# Mutations in a minibinder against gluconate 2-dehydrogenase subunit 3

The target was gluconate 2-dehydrogenase subunit 3 from Flavobacteriaceae.

Target sequence: MKRSTFLNRISLGTGGLLIIPAVSLVQSCSYRPTLRTTISASDSPLLDEIGETIIPTTDAVPGAKAANIGSYMVLMYEDCMTPEDQQLFVEGINELDQRASQTYGESFTTIEDVQKLELLYTIQNEAEAYYLTMEGLEKVPVHYFSLLKNLTISGYFSSKIGMMEARNYVPIPGKFESCIPYSKYDKPWAI

Starting binder sequence: SYVDRLIEIIEGQIENFPEYAEEAKNHLKKVLEMKAKGGLSREERRELQKKADKIFFKMYDDLNQ

Here is the predicted structure of the unmutated complex.
Amino acid sequence: MKRSTFLNRISLGTGGLLIIPAVSLVQSCSYRPTLRTTISASDSPLLDEIGETIIPTTDAVPGAKAANIGSYMVLMYEDCMTPEDQQLFVEGINELDQRASQTYGESFTTIEDVQKLELLYTIQNEAEAYYLTMEGLEKVPVHYFSLLKNLTISGYFSSKIGMMEARNYVPIPGKFESCIPYSKYDKPWAI
Amino acid sequence: SYVDRLIEIIEGQIENFPEYAEEAKNHLKKVLEMKAKGGLSREERRELQKKADKIFFKMYDDLNQ
């Protein structure tokens, strides 16, 4: 049935009950990235790559890795996020890495930079489409990419390196104009 | 260490974004008062972080002009 047995349908795969979860369709994939139940320091390299793709290093401006963005995201996950946001974050990271595997045959950390960008553009377009379908609603659940992007931007611009670059972007009278060699033409984020 | 990171963020907001400095100083005062009470819950840390994020996203909107 399509209602209260739904939880067993998504169960961990020892189904033998009424409905074998749709997991059998997913298990035919040729690459299977690790499915996380939590986020920890061991995930910092993956989070660094996601953040660096959002705010890349350029010739003029350091990227998110220089701000230790992966460690920042782990700290926020462990100490700040609600259980609901933690679940969204874990599910989002798993989804992103699974899509890298399904699309390019490798983990997000090991695919080429162009492929990382293509994937995140695709996910951003999906998040935008999701929000369009929710237009007019009072409370809209956050898409996981919005969470990743917000963490990346806030973590970067709250770091020492990012605050130096933020001062260069913001034309505040008297203070930031005296420190502006490169700010207006070197935007630090791609997406 | 989370609370120390949050204090560092807010101090950076005060120093680098004068137009939000009064709001950020008020928030820093609240964070220091709650730290002095000891043992912040996850919900309390989240609420303190939400305020800091709010101040940051005002600045972020200025960056995208």

All structures and outcomes were computed, and none was measured by experiment.

## Trial 1: tryptophan in place of Gln49

In the starting binder, the first parent sequence, Gln49 on helix 3 lay against target Met76 and Cys80. The tryptophan variant showed reduced predicted binding and was dropped. The ring kept both contacts and added a hydrogen bond to target Tyr72, so the contacts did not explain the loss.

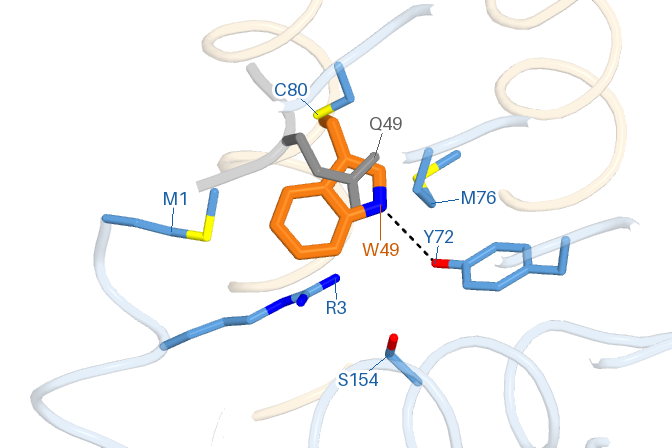
Tryptophan in place of Gln49 near target Tyr72, Met76 and Cys80, with the old side chain gray, the new one orange and target residues blue. The close-ups each come from a single predicted structure, whose polar contacts are dashed; the discussion ignores those that don't recur across predictions.

## Trial 2: phenylalanine in place of Arg42

Arg42, on helix 3, hydrogen-bonded to the target backbone at Glu78 and Met81 and rested against Met81. The phenylalanine variant was predicted to be about equal to the parent sequence, which was retained. The ring touched target Cys80, Met81 and Thr82, perhaps offsetting the lost hydrogen bonds.

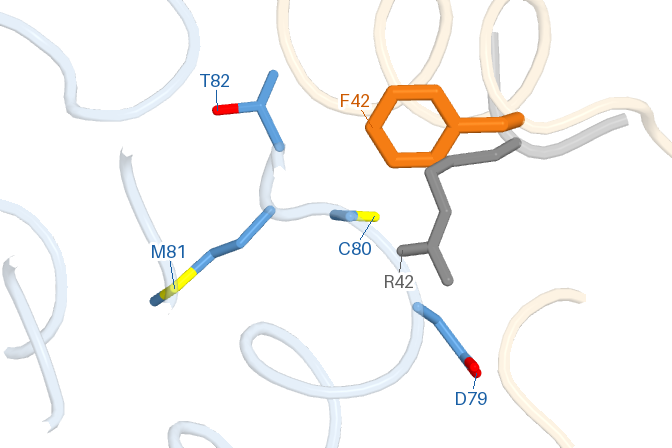
Phenylalanine in place of Arg42 near target Cys80, Met81 and Thr82, with the old binder overlaid on the new pose.

## Trial 3: tyrosine in place of Arg45, phenylalanine in place of Gln49

On helix 3, Arg45 touched target Asp79 and hydrogen-bonded to its backbone, while Gln49 met target Met76 and Cys80. Put simply, the pair was predicted to make the binder stick far less tightly, and it was discarded. No reliable binding arrangement emerged, and either ring could have been responsible.

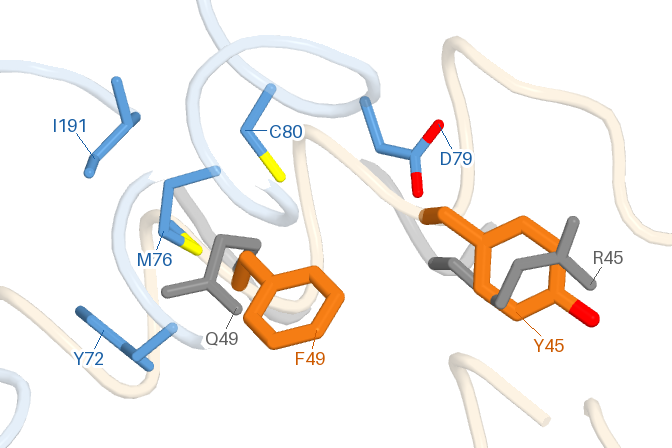
Tyrosine in place of Arg45 and phenylalanine in place of Gln49, near target Met76, Asp79 and Cys80.

## Trial 4: leucine in place of Arg46, phenylalanine in place of Leu63

Arg46 touched target Cys80 and Thr82 and formed a salt bridge with Asp85. Farther along helix 3, Leu63 met target Val170. The variant showed essentially unchanged predicted binding and was not kept. Leu46 retained only Cys80, Phe63 reached target Phe157 and Tyr169, and binder Asp53 gained a hydrogen bond to target Ser154. Gains and losses may have cancelled.

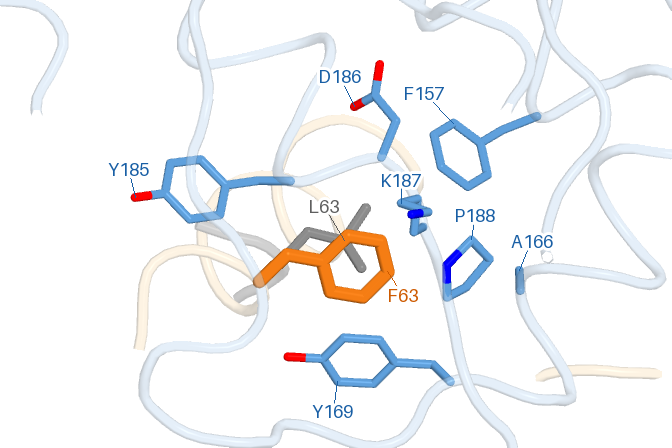
Phenylalanine in place of Leu63 near target Phe157 and Tyr169.

## Trial 5: methionine in place of Ser1, phenylalanine in place of Gln49

The binder's terminal Ser1 grazed target Leu75, and Gln49 lay against target Met76 and Cys80. This variant was modelled as a far weaker binder than the parent sequence and was dropped. It could not be placed with confidence. All three variants with a ring at position 49 had lost ground, suggesting that bulk suited it poorly, although only tryptophan was tested alone.

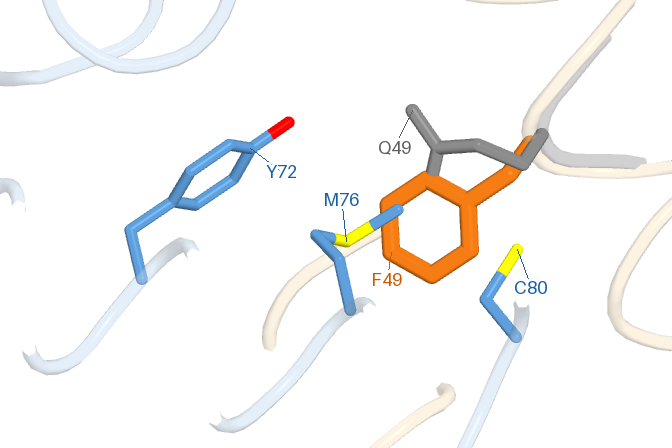
Phenylalanine in place of Gln49, overlaid on the earlier pose near target Tyr72, Met76 and Cys80.

## Trial 6: phenylalanine in place of Arg5

Arg5, on helix 1, lay against target Tyr72 and Leu75 and hydrogen-bonded to Ser158. The phenylalanine variant showed greatly improved predicted binding and became the parent sequence.

The ring gave up the hydrogen bond but kept Tyr72 and Leu75, whose largely nonpolar surfaces probably suited it better than a flexible, charged arginine. Elsewhere, binder Gln49 gained a hydrogen bond to target Tyr72, and binder Asp53 and Phe56 settled against target Ser154 and Ser158, respectively.

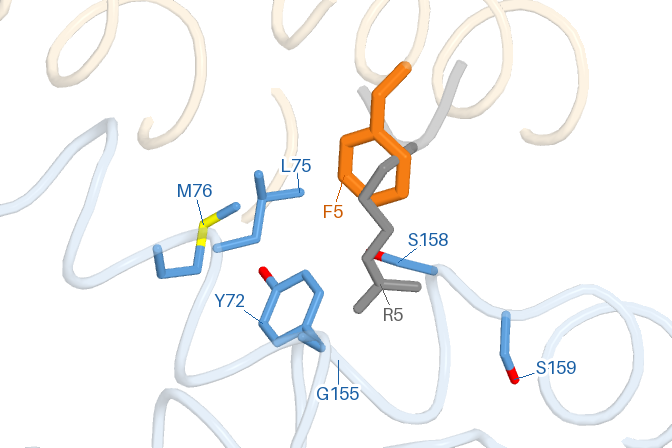
Phenylalanine in place of Arg5 near target Tyr72, Leu75 and Ser158.

## Trial 7: lysine in place of Arg46, arginine in place of Phe57

Arg46 now touched target Thr82, paired with Asp85 and hydrogen-bonded to the Ile191 backbone. Phe57, also on helix 3, covered target Asn150 and Ile153. Together, the mutations were predicted to make the binder stick far less tightly, and neither was kept. The complex was uncertain, but putting a charge against nonpolar Ile153 was one plausible cost.

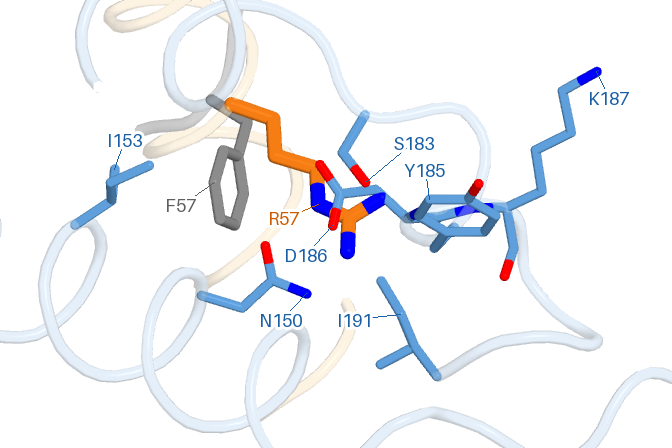
Arginine in place of Phe57, overlaid on the earlier pose near target Asn150 and Ile153.

## Trial 8: valine in place of Arg42, histidine in place of Arg45

Both arginines hydrogen-bonded to the target backbone, Arg42 at Glu78 and Met81, and Arg45 at Asp79. The variant showed sharply reduced predicted binding and was discarded. The binder adopted a different pose, with both new residues against a patch that included target Tyr131 and Val140. Losing both long hydrogen-bond donors may have released it from its original position.

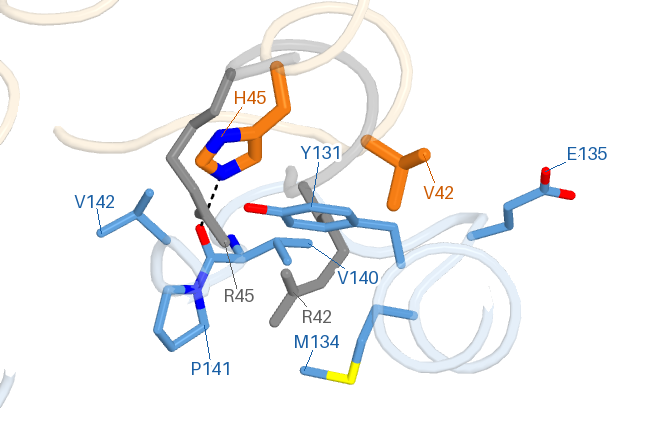
Valine in place of Arg42 and histidine in place of Arg45 near target Tyr131 and Val140, with the old binder overlaid on the new pose.

## Trial 9: arginine in place of Tyr2

Tyr2, on helix 1, rested on target Met76, Asp79 and Cys80. The arginine variant was computed to be a far weaker binder than the parent sequence and was dropped. No dependable pose was found. Despite the nearby acidic Asp79, the sulfur-containing side chains probably favored a broad ring over a positive charge.

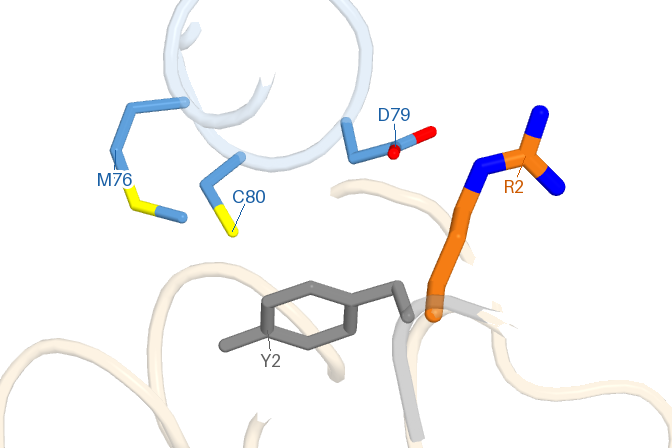
Arginine in place of Tyr2, overlaid on the earlier pose near target Met76, Asp79 and Cys80.

## Trial 10: aspartate in place of Phe56, glutamine in place of Asp61

On helix 3, Phe56 contacted target Phe157, Ser158 and Met163, whereas Asp61 only brushed target Tyr182. The pair was predicted to loosen the binder's hold greatly and was rejected. The binding geometry was unresolved. Burying a carboxylate beside Phe157 and Met163 seemed the likelier problem, though the mutations were not separated.

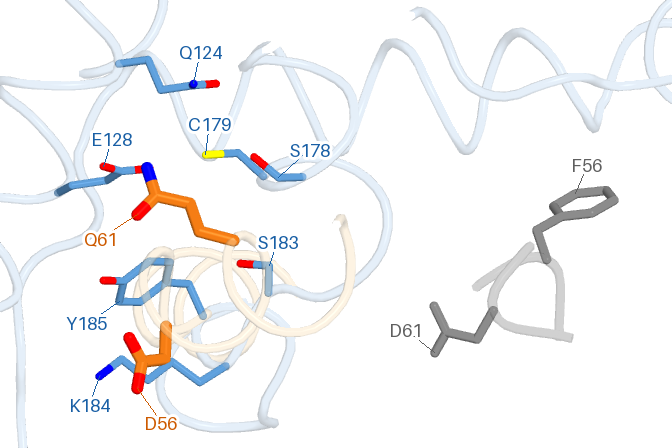
Aspartate in place of Phe56 and glutamine in place of Asp61, overlaid on the earlier pose, with target Gln124, Ser178 and Tyr185 among the residues drawn.

## Trial 11: alanine in place of Asp53

Asp53, midway along helix 3, sat against target Ser154. The alanine variant showed much lower predicted binding and was not kept. It had no trustworthy pose, but a methyl group may have been too short and too nonpolar to partner the serine hydroxyl.

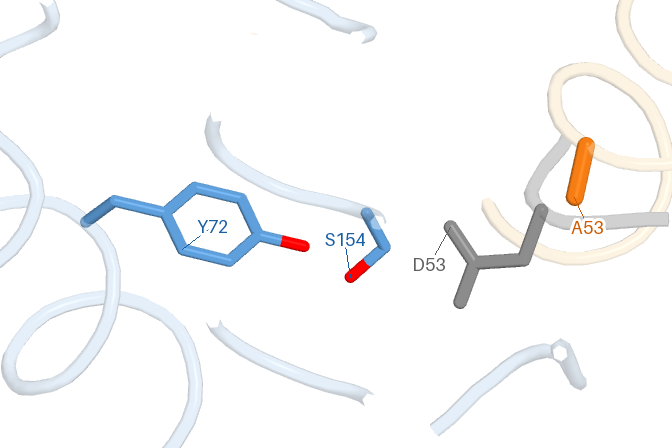
Alanine in place of Asp53 near target Tyr72 and Ser154.

## Trial 12: aspartate in place of Leu63

Leu63, near the end of helix 3, now made slight contact with target Arg167. The aspartate variant was predicted to be a much weaker binder than the parent sequence and was discarded. Its placement was uncertain, and so light a contact did not explain the loss. A negative charge may have been unfavorable at the helix's C-terminal end.

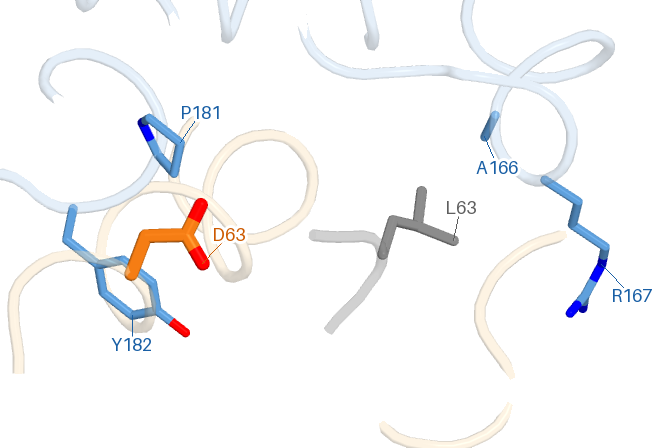
Aspartate in place of Leu63, overlaid on the earlier pose near target Ala166 and Arg167.

## Trial 13: tyrosine in place of Asp53

Asp53, against target Ser154, was this time exchanged for a larger residue. Put simply, tyrosine made the modelled binder stick far less tightly, so aspartate stayed. The ring touched Ser154 and hydrogen-bonded to target Tyr72, but the pose shifted. Despite some new contacts, binder Arg46 lost its salt bridge to target Asp85, and binder Phe56 and Met59 left target Ser158 and Phe157, respectively. Together with the alanine result, this suggested a need for a compact polar residue.

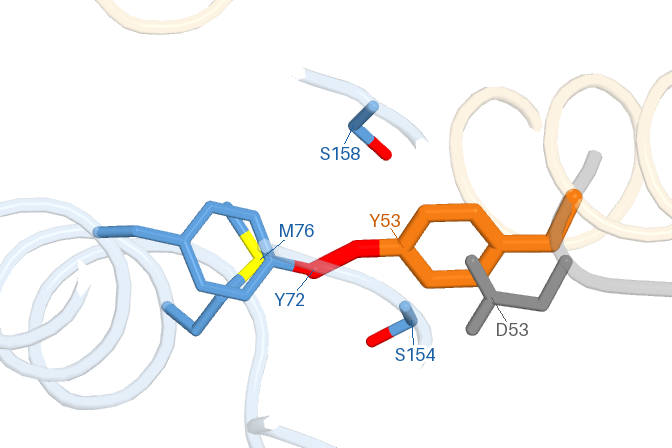
Tyrosine in place of Asp53 near target Tyr72 and Ser154.

## Trial 14: isoleucine in place of Gly12, valine in place of Asp61

Gly12, on helix 1, scarcely reached target Met163, and Asp61 grazed target Tyr182. The variant showed greatly reduced predicted binding and was dropped. Ile12 met target Lys160 and Met163, while Val61 had no stable partner. The binder shifted, losing its Gln49 hydrogen bond to target Tyr72 and its Asp53 and Phe57 contacts with target Ser154 and Ile153. Added bulk at position 12 may have levered it out of place.

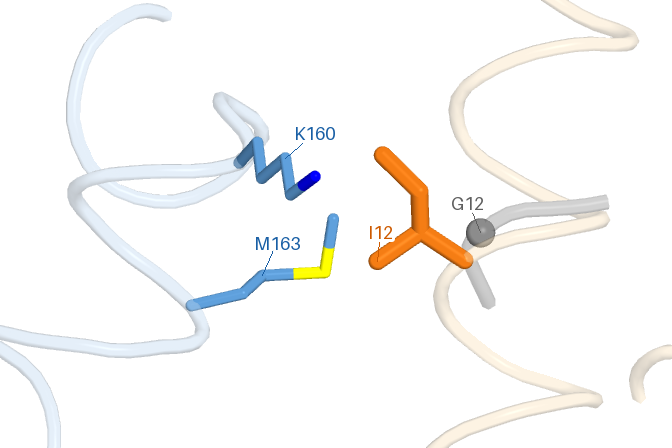
Isoleucine in place of Gly12 near target Lys160 and Met163.

## Trial 15: tyrosine in place of Arg42, valine in place of Met59

Arg42 hydrogen-bonded to the target backbone at Glu78 and Met81, and Met59, on helix 3, touched target Phe157 and Ala166. The variant was little different from the parent sequence in predicted binding and was not adopted. Tyr42 leaned on Met81, and Val59 made no lasting contact. As in trial 2, a ring seemed an adequate substitute at position 42.

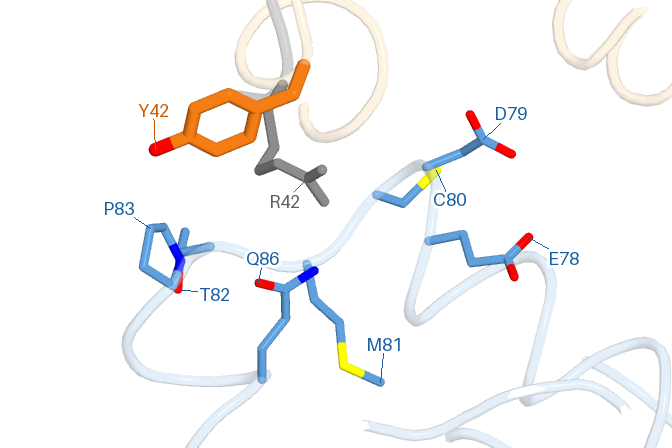
Tyrosine in place of Arg42 near target Glu78 and Met81.

## Trial 16: histidine in place of Asn64

Asn64, at the end of helix 3, had no consistent target contact. With histidine, the binder was expected to stick about as before, and the parent sequence stood. His64 brushed target Phe176. Binder Glu19 lost a salt bridge to target Arg167 and binder Asp53 lost its packing against target Ser154, suggesting that neither contact was decisive.

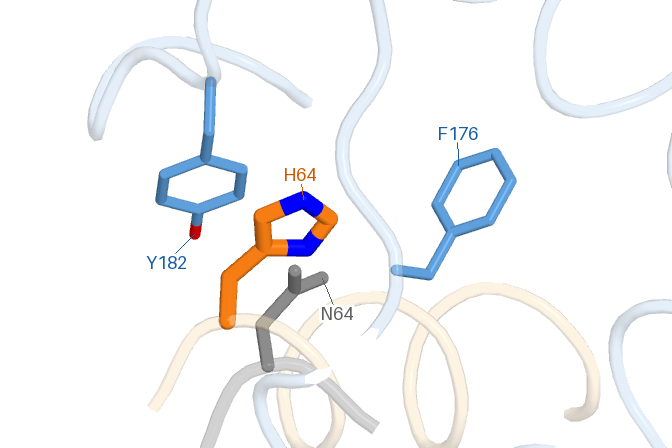
Histidine in place of Asn64 near target Phe176 and Tyr182, with the old binder overlaid on the new pose.

## Trial 17: valine in place of Gln13

Gln13, on helix 1, only skimmed target Met163. The valine variant showed improved predicted binding and became the parent sequence. Val13 nestled against Met163, although binder Phe56 lost that contact and binder Asp53 stopped packing against target Ser154. A small hydrophobic side chain probably matched the methionine better than a polar amide did.

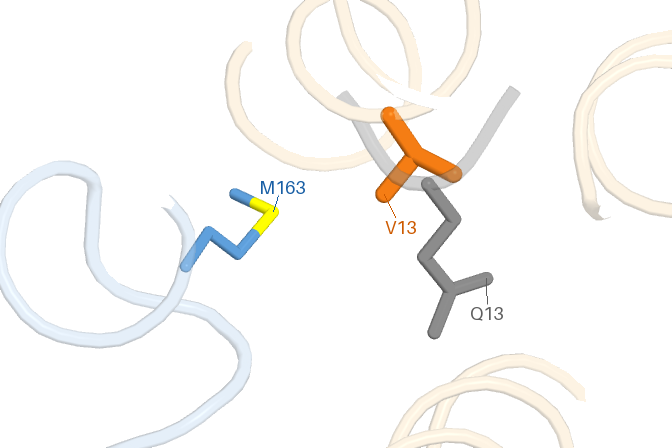
Valine in place of Gln13 beside target Met163.

## Trial 18: valine in place of Ile9, isoleucine in place of Phe56

Ile9 on helix 1 and Phe56 on helix 3 both touched target Ser158, and Phe56 also met target Phe157. This variant was predicted to be a stronger binder than the parent sequence, and both mutations were kept.

Val9 retained Ser158, and Ile56 retained Phe157. Binder Arg45 gained a salt bridge to target Asp79, binder Leu63 traded contacts with target Gly174 and Phe176 for Ala166, and binder Gln49 lost its hydrogen bond to target Tyr72. The smaller side chains may have let the helices seat better, but neither could be credited alone.

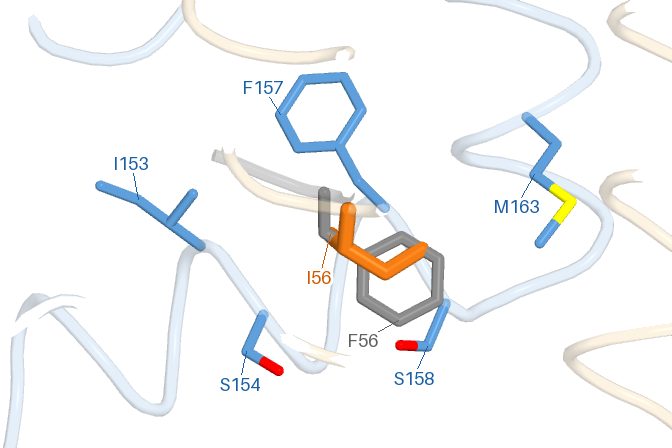
Isoleucine in place of Phe56 near target Phe157 and Ser158.

## The final design and what the target favored

The best design came from trial 18 and was predicted to bind far better than the start. It carried phenylalanine in place of Arg5, valine in place of both Ile9 and Gln13, and isoleucine in place of Phe56.

Final binder sequence: SYVDFLIEVIEGVIENFPEYAEEAKNHLKKVLEMKAKGGLSREERRELQKKADKIIFKMYDDLNQ

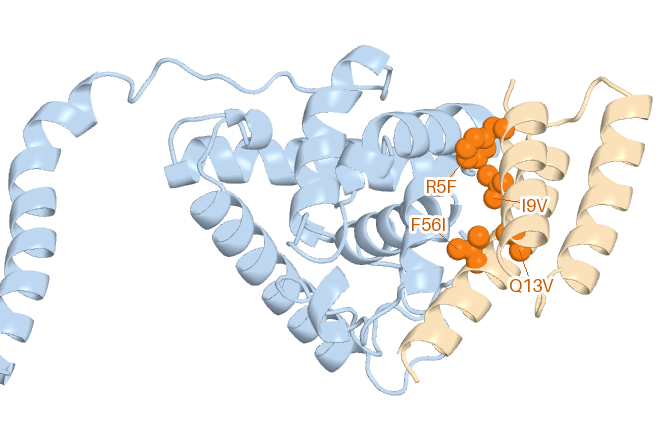
The final complex, with the target pale blue, the binder pale orange and side chains that differ from the start as orange spheres.

The final interface was modelled with confidence. On binder helix 1, the predictions favored aromatic rings at positions 2 and 5, against the target surface formed by Tyr72, Leu75, Met76 and Cys80. They also favored small hydrophobic residues at 9 and 13, facing target Ser158 and Met163.

On helix 3, the favored design kept polar residues: Arg45 beside target Asp79, Gln49 against target Met76 and Cys80, and Asp53 hydrogen-bonded to target Ser154. Position 42 accepted arginine or an aromatic ring. Farther along, the largely nonpolar Ile56, Phe57, Tyr60 and Leu63 covered target Ile153, Phe157 and Ala166.

The predictions argued against arginine at binder positions 2 and 5, a large ring at 49, alanine or tyrosine at 53, and aspartate at 63. Paired mutations also cautioned, less conclusively, against charge at 56 or 57, bulk at 12, and replacing Arg42 and Arg45 together.